# A helical minibinder against a DUF3277 protein

The site on this DUF3277 domain-containing protein posed a problem of mixed chemistry. Its strands carried aliphatic side chains among hydroxyls and charges, with loops and helical segments alongside. A binder had to cover that surface while paying for the water it stripped from each polar group.

The target sequence was: MGTYSFMDVTASLVGPTGVIDLGAGSANGDAGIKVEMAGPKNTMTVGIDGEVMHNLSPAKNGSITVTLMKTSPVNKKLMQAYNAQTLSSAMWGRNTIVVRNTSSGDLVSASGVAFSQLPANSNGKDAGTMDWKFDCGKIDQQLGEF

The starting minibinder, 68 residues long, was: SDFIEYILENIIRNVKQFLPPGASKKDVDEFFSRLREVMKSGKSKDEKLDEVLEIINEFYEEQAEKNQ

Modelled complex:
Amino acid sequence: MGTYSFMDVTASLVGPTGVIDLGAGSANGDAGIKVEMAGPKNTMTVGIDGEVMHNLSPAKNGSITVTLMKTSPVNKKLMQAYNAQTLSSAMWGRNTIVVRNTSSGDLVSASGVAFSQLPANSNGKDAGTMDWKFDCGKIDQQLGEF
Amino acid sequence: SDFIEYILENIIRNVKQFLPPGASKKDVDEFFSRLREVMKSGKSKDEKLDEVLEIINEFYEEQAEKNQ
């Protein structure tokens, strides 16, 4: 039997403007941190006679979404990094994100990372969350075990 | 693991390409000296990753204060 806790998740954004901690302790929202690949690795072509061809995609790009409570102090740090990095194309797309689960040994490394879009900033009855989405040029992952 | 070493190499390479503006040669040399000491240490690879990230963060914070 394995046990999962978000308290074992660490994450860091390392970029031309510095290091920002995104893991446990950042006032994370319920959605936490999501890593996903942009597209399929395989595309299958079936000829009219039923013969099959697999096409292996070399792409390793994807996205990471970090959800924070609106009250998280990390939102200000991310906004400052975003604003600074937009000032020069030389700084754009130069971040790295590392995500770890220290209990399982799961490791994620994303390189060539840019902010995708500023999160929606809502002021409703309930504060809600801020979803920071990052486009990643290359994502490498290794899974451990609980 | 070899994957943690891969991560460390990528981070350090990225930082070499993009340093805080206005950083003196002395500060840059000291910064990389600190990184080399961690990499040569007998610490676990997880400890090395944590320390490298902290050293980078401290360097950027120090340079930001000097430019205020």
């Amino acid at each position: 039997m394995g046990t999962y806790s978000f308290m074992d998740v660490t994450a860091s954004l390392v970029g031309p403007t510095g290091v920002i901690d995104l893991g446990a302790g950042s006032a994370n929202g319920d959605a936490g941190i999501k890593v996903e690949m942009a597209g399929p690795k395989n595309t299958m072509t079936v000829g009219i006679d039923g013969e099959v061809m697999h096409n292996l995609s070399p792409a390793k790009n994807g996205s990471i979404t970090v959800t924070l409570m609106k009250t998280s102090p990390v939102n200000k740090k991310l906004m400052q990094a975003y604003n600074a990095q937009t000032l020069s194309s030389a700084m754009w797309g130069r971040n790295t994100i590392v995500v770890r689960n220290t209990s399982s040994g799961d490791l994620v490394s994303a390189s060539g990372v840019a902010f995708s879009q500023l999160p929606a900033n809502s002021n409703g009855k309930d504060a809600g969350t801020m979803d920071w989405k990052f486009d990643c040029g290359k994502i490498d992952q290794q899974l451990g075990e609980f | 693991s070899d994957f943690i070493e891969y991560i460390l190499e990528n981070i350090i390479r990225n930082v070499k390409q993009f340093l805080p503006p206005g950083a003196s040669k002395k500060d840059v040399d000291e910064f990389f000296s600190r990184l080399r000491e961690v990499m040569k240490s007998g610490k676990s690879k997880d400890e090395k990753l944590d320390e490298v990230l902290e050293i980078i963060n401290e360097f950027y914070e120090e340079q930001a204060e000097k430019n205020q």

Every structure and binding outcome here was computed, and none was measured in an assay. Each mutant carried one replacement made on the incumbent, the best design up to that point.

## The first helix and the loop beyond it

The first replacement, F3L, changed a phenylalanine in the binder's first helix that lay against the target's L107, D140, Q141 and Q142. Upon this change, the complex was predicted to form more readily, and the mutant became the incumbent. Leucine traded Q141 for the target's S109, while the binder's Y6 lost its hydrogen bond to D140. The smaller side chain probably settled more comfortably onto the strands.

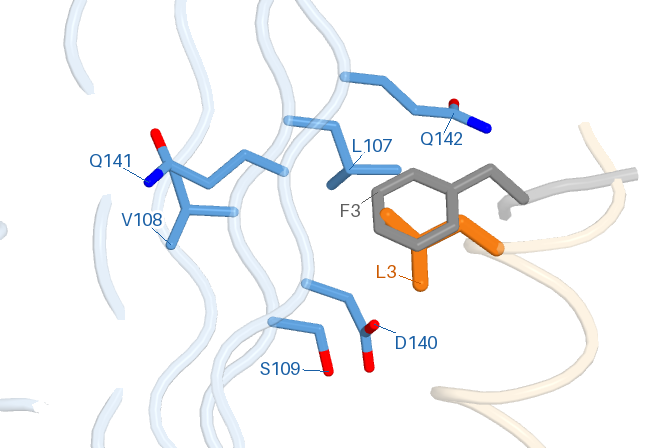
F3L beside the target's L107, S109, D140 and Q142, with the old side chain gray, the new one orange and target residues blue. Each close-up shows one of several predicted models, with close polar atoms joined by dashes; the text follows the consensus of the predictions, so the two can differ.

L3T replaced that leucine, which touched the target's L107, S109, D140 and Q142. The mutant was predicted to associate less readily than the incumbent. Threonine kept L107 and hydrogen-bonded to Q142 but no longer reached S109 or D140, so the bond apparently did not repay the lost packing.

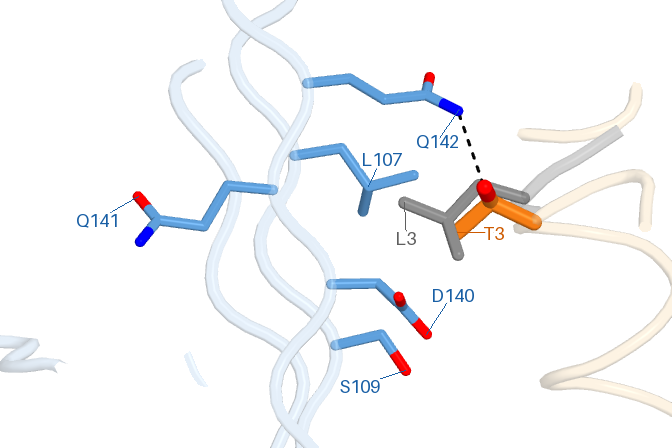
L3T with the target's L107, S109, D140 and Q142.

One turn along, I7R changed an isoleucine resting on the target's V98, L107 and S109. The modelled complex was far less tight than the incumbent's. No reliable placement emerged, so there were no contacts to interpret, though a charge would presumably be costly to bury against valine and leucine.

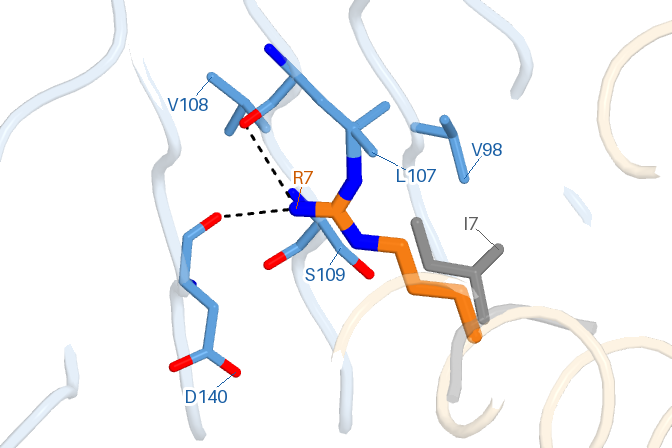
I7R with the target's V98, L107 and S109.

In the loop after the helix, F18N replaced a ring that lay against the target's P16, A90, M91 and R94. With asparagine present, predicted binding was diminished. Only the contact with P16 survived, which suggested that the short amide could not span this patch.

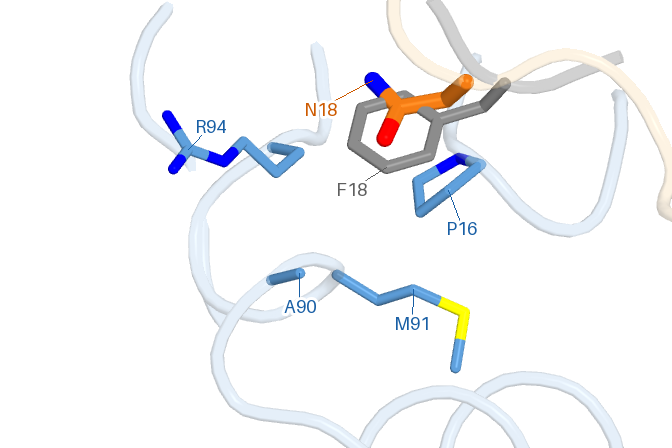
F18N with the target's P16, A90, M91 and R94.

I7K returned to the isoleucine over the target's V98, L107 and S109. This mutant was computed to engage the target far less strongly than the incumbent did. As with arginine, its position could not be modelled with confidence, and a charge on a largely nonpolar patch was again the likely trouble.

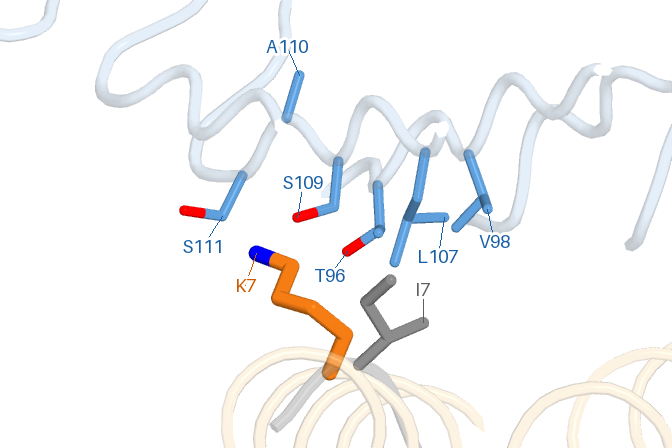
I7K with the target's T96, V98, L107 and S109.

I11Q changed the next isoleucine along the helix, which touched the target's V14. Here, predicted binding suffered greatly. Glutamine kept V14 and hydrogen-bonded to the target's T96, but the binder's F18, I56 and Y60 lost contact with the target's A90, V19 and T17, respectively. Accommodating the amide may have disturbed the seating of the whole binder.

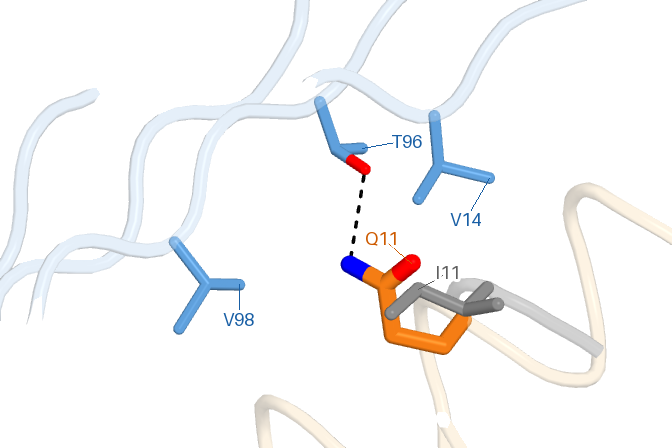
I11Q with the target's V14, T96 and V98.

F18Y added a hydroxyl to the ring covering the target's P16, A90, M91 and R94. After this replacement, the complex was expected to form less readily. Tyrosine hydrogen-bonded to R94 and the backbone of A90 but gave up M91. Satisfying the hydroxyl perhaps drew the ring away from its best nonpolar fit.

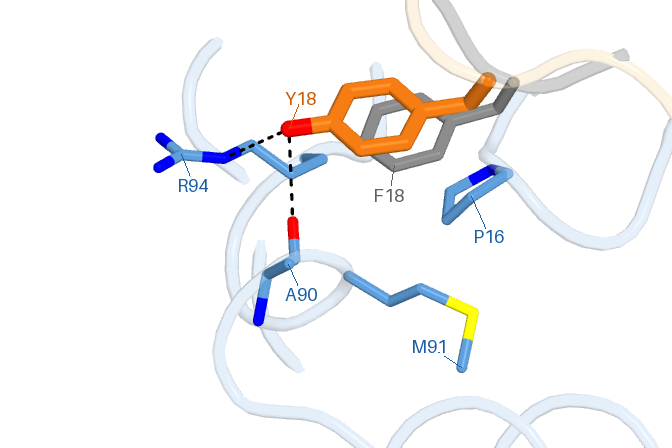
F18Y with the target's P16, A90, M91 and R94.

## The third helix and the margins of the site

N57K changed an asparagine in the binder's third helix that leaned on the target's V19. In the prediction, the mutant associated more readily than the incumbent and took its place, carrying F3L with it. Lysine kept V19 and formed a salt bridge with the target's D21. Its methylenes and terminal charge seemed well matched to a valine lying beside an aspartate.

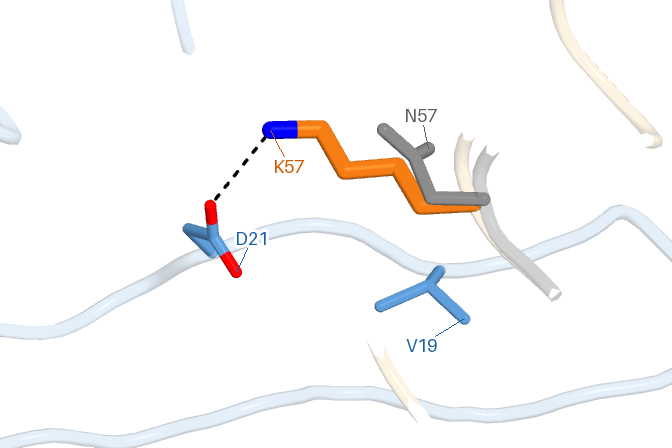
N57K with the target's V19 and D21.

F18N was then tried on this new background, again removing the ring from the target's P16, A90, M91 and R94. The computed complex was less tight than the incumbent's. Asparagine reached only P16, pointing once more to lost coverage. The binder's N14 also moved its hydrogen bond from the target's R94 backbone to T96, and the binder's L3 left the target's S109.

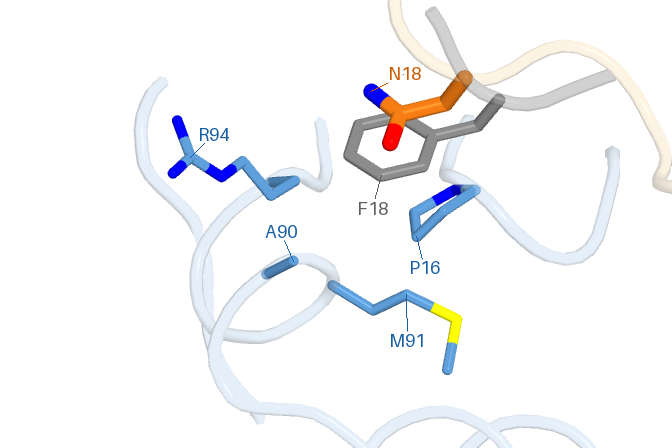
F18N with the target's P16, A90, M91 and R94.

L3F restored the original phenylalanine where leucine touched the target's L107, S109, D140 and Q142. With the ring back, binding appeared diminished in the model. Phenylalanine kept those partners and added Q141, and the binder's Y6 hydrogen-bonded to the target's K138. However, the binder's I11 left the target's V14, and its K57 approached the target's like-charged K77. The ring may have gained local contact at the expense of fit elsewhere.

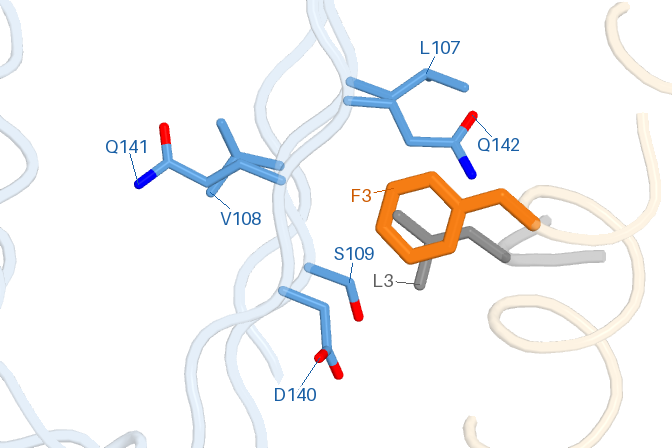
L3F with the target's L107, S109, D140, Q141 and Q142.

## Side chains facing the strands

L49Q replaced a third-helix leucine lying against the target's R100. The mutant was predicted to engage the target far less strongly than the incumbent did. Glutamine hydrogen-bonded to R100 in place of the packing. The binder's I11 gained the target's T96, but its L3, I7 and N14 lost their holds on the target's S109, V98 and R94. Leucine had probably been using the arginine's hydrocarbon stem as a nonpolar surface.

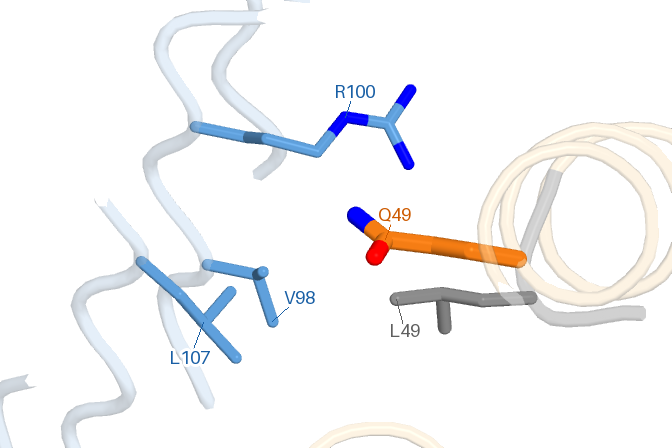
L49Q with the target's V98, R100 and L107.

I7W put an indole where isoleucine met the target's V98, L107 and S109. In this case, computed binding suffered severely. Tryptophan spread over the target's V14, T96, I97, V98 and S109 and hydrogen-bonded to the serine, but it left L107, and the binder's N14 lost its bond to the target's R94. Together with arginine and lysine, this suggested a position that needed compactness as well as hydrophobicity.

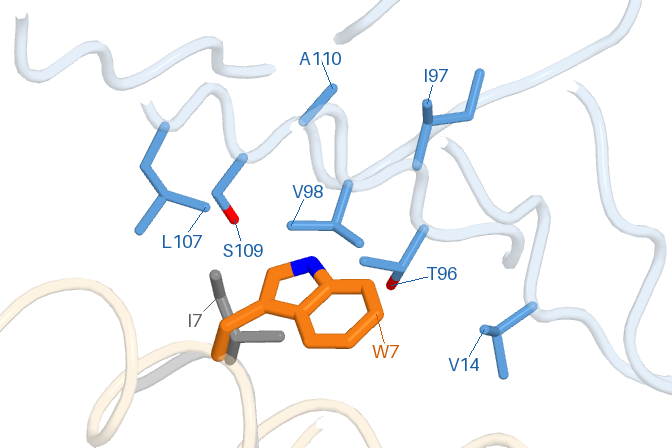
I7W with the target's V14, T96, I97, V98 and S109.

L53W changed a third-helix leucine that sat on the target's S12. Upon this replacement, the modelled complex formed far less readily. Tryptophan covered the target's S12, L13, V14 and V19, while the binder's L3 lost the target's S109 and Q142, and its F18 lost A90. The indole plausibly acted as a wedge, loosening other parts of the interface.

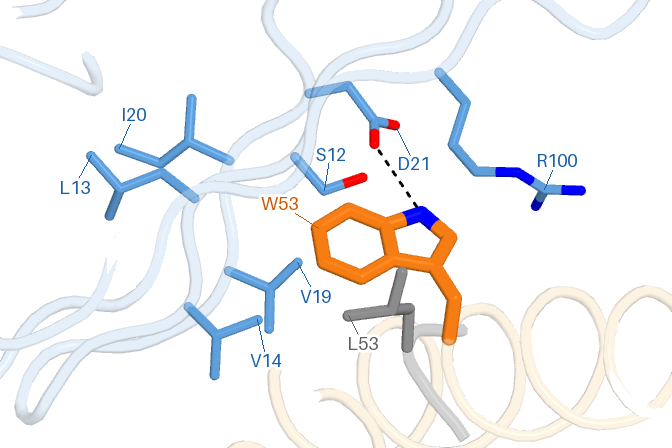
L53W with the target's S12, L13, V14 and V19.

## Along the target from S12 to P16

F18V put an aliphatic side chain in place of the ring on the target's P16, A90, M91 and R94. The mutant was expected to associate less readily than the incumbent. Valine touched only P16, so hydrophobicity without reach seemed insufficient. Elsewhere, the binder's S1 and I11 picked up the target's Q142 and T96, and its L53 moved from the target's S12 to V14.

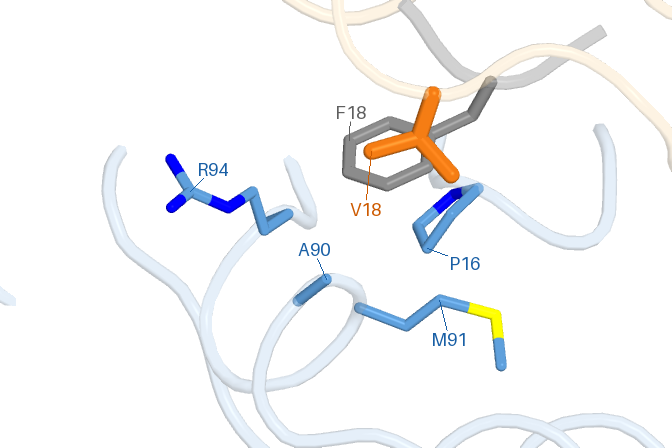
F18V with the target's P16, A90, M91 and R94.

L53K revisited the leucine on the target's S12. The predicted complex held together less tightly than the incumbent's. Lysine lay against the target's S12 and V14 and hydrogen-bonded to the serine, but the binder's L49 came off the target's R100. A hydroxyl was probably poor compensation for partly burying a charge.

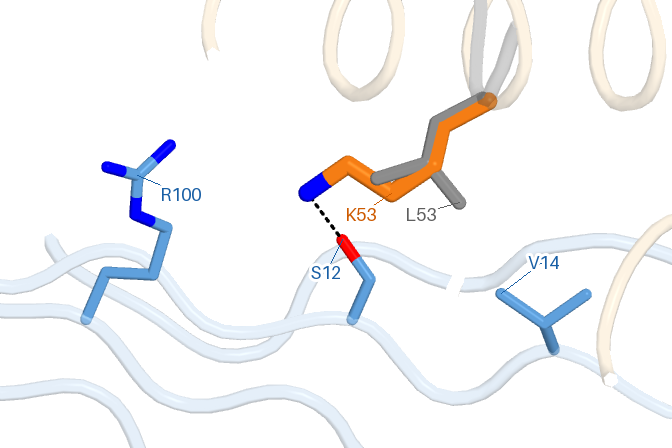
L53K with the target's S12, V14 and R100.

F18E introduced an acid where the ring contacted the target's P16, A90, M91 and R94. In the presence of glutamate, modelled binding was diminished. It retained only P16 and made no salt bridge with R94, whose backbone also lost its bond to the binder's N14. The patch appeared to favor a broad nonpolar face over a complementary charge.

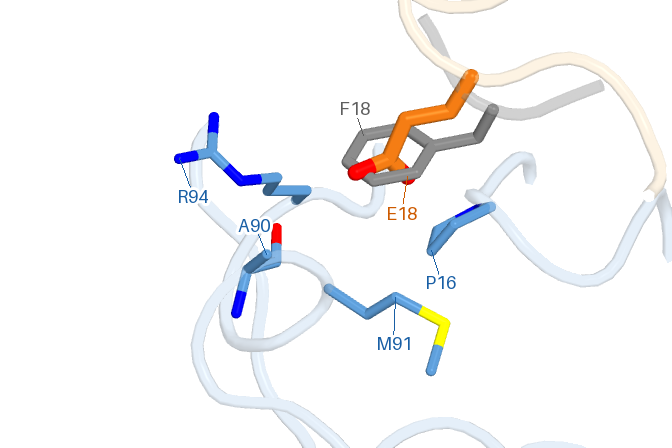
F18E with the target's P16, A90, M91 and R94.

N14G removed the first-helix side chain that hydrogen-bonded to the backbone of the target's R94. In the model, this mutant engaged the target less strongly than the incumbent did. The binder shifted, leaving glycine just grazing the target's S111. Its L3 lost the target's L107, S109 and D140, while its I4 backbone bonded to Q142 and its I7 moved onto Q141 and Q142. Glycine may have both softened the helix and removed a side chain that kept it in register.

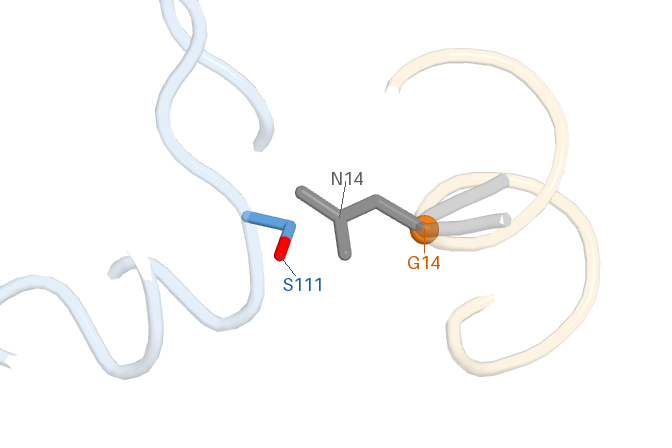
N14G with the target's S111, the old binder laid onto the new pose.

N14T replaced the same asparagine, again bonded to the target's R94 backbone. As for predicted binding, it improved, and the mutant became the incumbent, retaining F3L and N57K. Threonine nestled against the target's G15, the binder's S1 hydrogen-bonded to the target's Q142, and its K57 came near the target's K77. The bond to R94 thus seemed dispensable when a small side chain supplied packing instead.

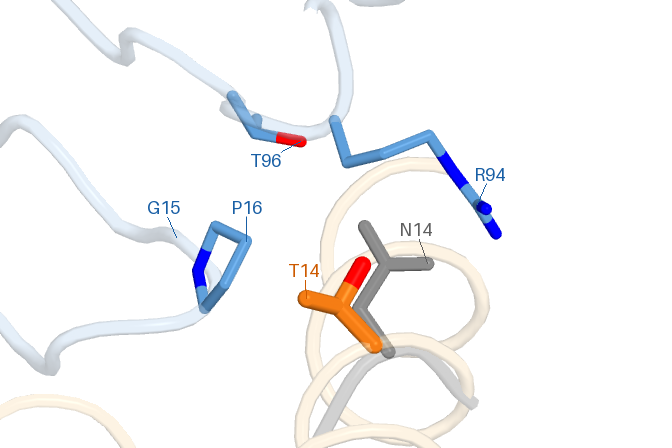
N14T with the target's G15, P16, R94 and T96.

## The target's R100

D46N neutralized a third-helix aspartate that formed a salt bridge with the target's R100. Upon this change, the complex was predicted to form about as readily, and the incumbent stayed. Asparagine still hydrogen-bonded to R100, and the binder's D50, which also paired with that arginine, may have supplied enough countercharge.

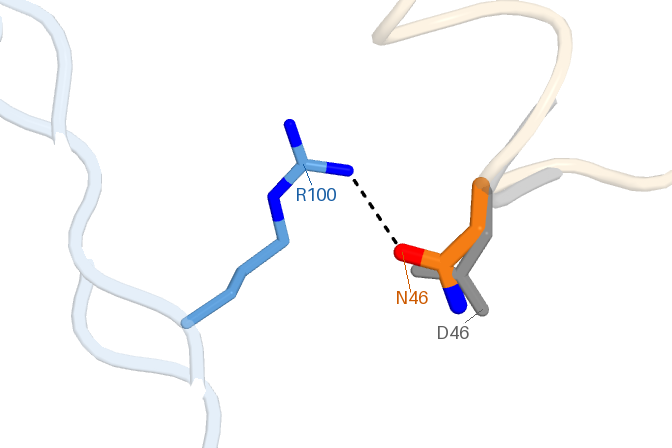
D46N with the target's R100.

## The whole interface

The best design combined F3L, N14T and N57K. It was predicted to bind far better than the starting design, and its interface was modelled with confidence.

Its sequence was: SDLIEYILENIIRTVKQFLPPGASKKDVDEFFSRLREVMKSGKSKDEKLDEVLEIIKEFYEEQAEKNQ

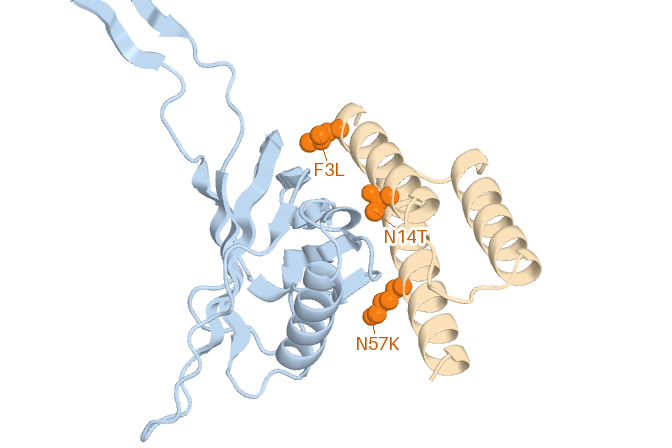
The final complex, with the target pale blue, the binder pale orange and the side chains that differ from the start as orange spheres.

The predictions favored a binder that laid medium-sized aliphatic side chains on the target's strands: I7 on V98, L107 and S109, I11 on V14, L49 along R100, and L53 on S12. The largest predicted losses came at these positions. Around them, the preferred binder residues were leucine at 3, threonine at 14, phenylalanine at 18 to span the target's P16, A90, M91 and R94, and lysine at 57 to reach the target's D21. Position 46 accepted either an acid or its amide.

The predictions argued against charges at binder positions 7 and 53, glutamine at 11 and 49, glycine at 14, and smaller or more polar side chains at 18. They also disfavored tryptophan at 7 and 53, despite its wider contact. On this target, a new polar interaction was favored where it left the existing nonpolar packing intact.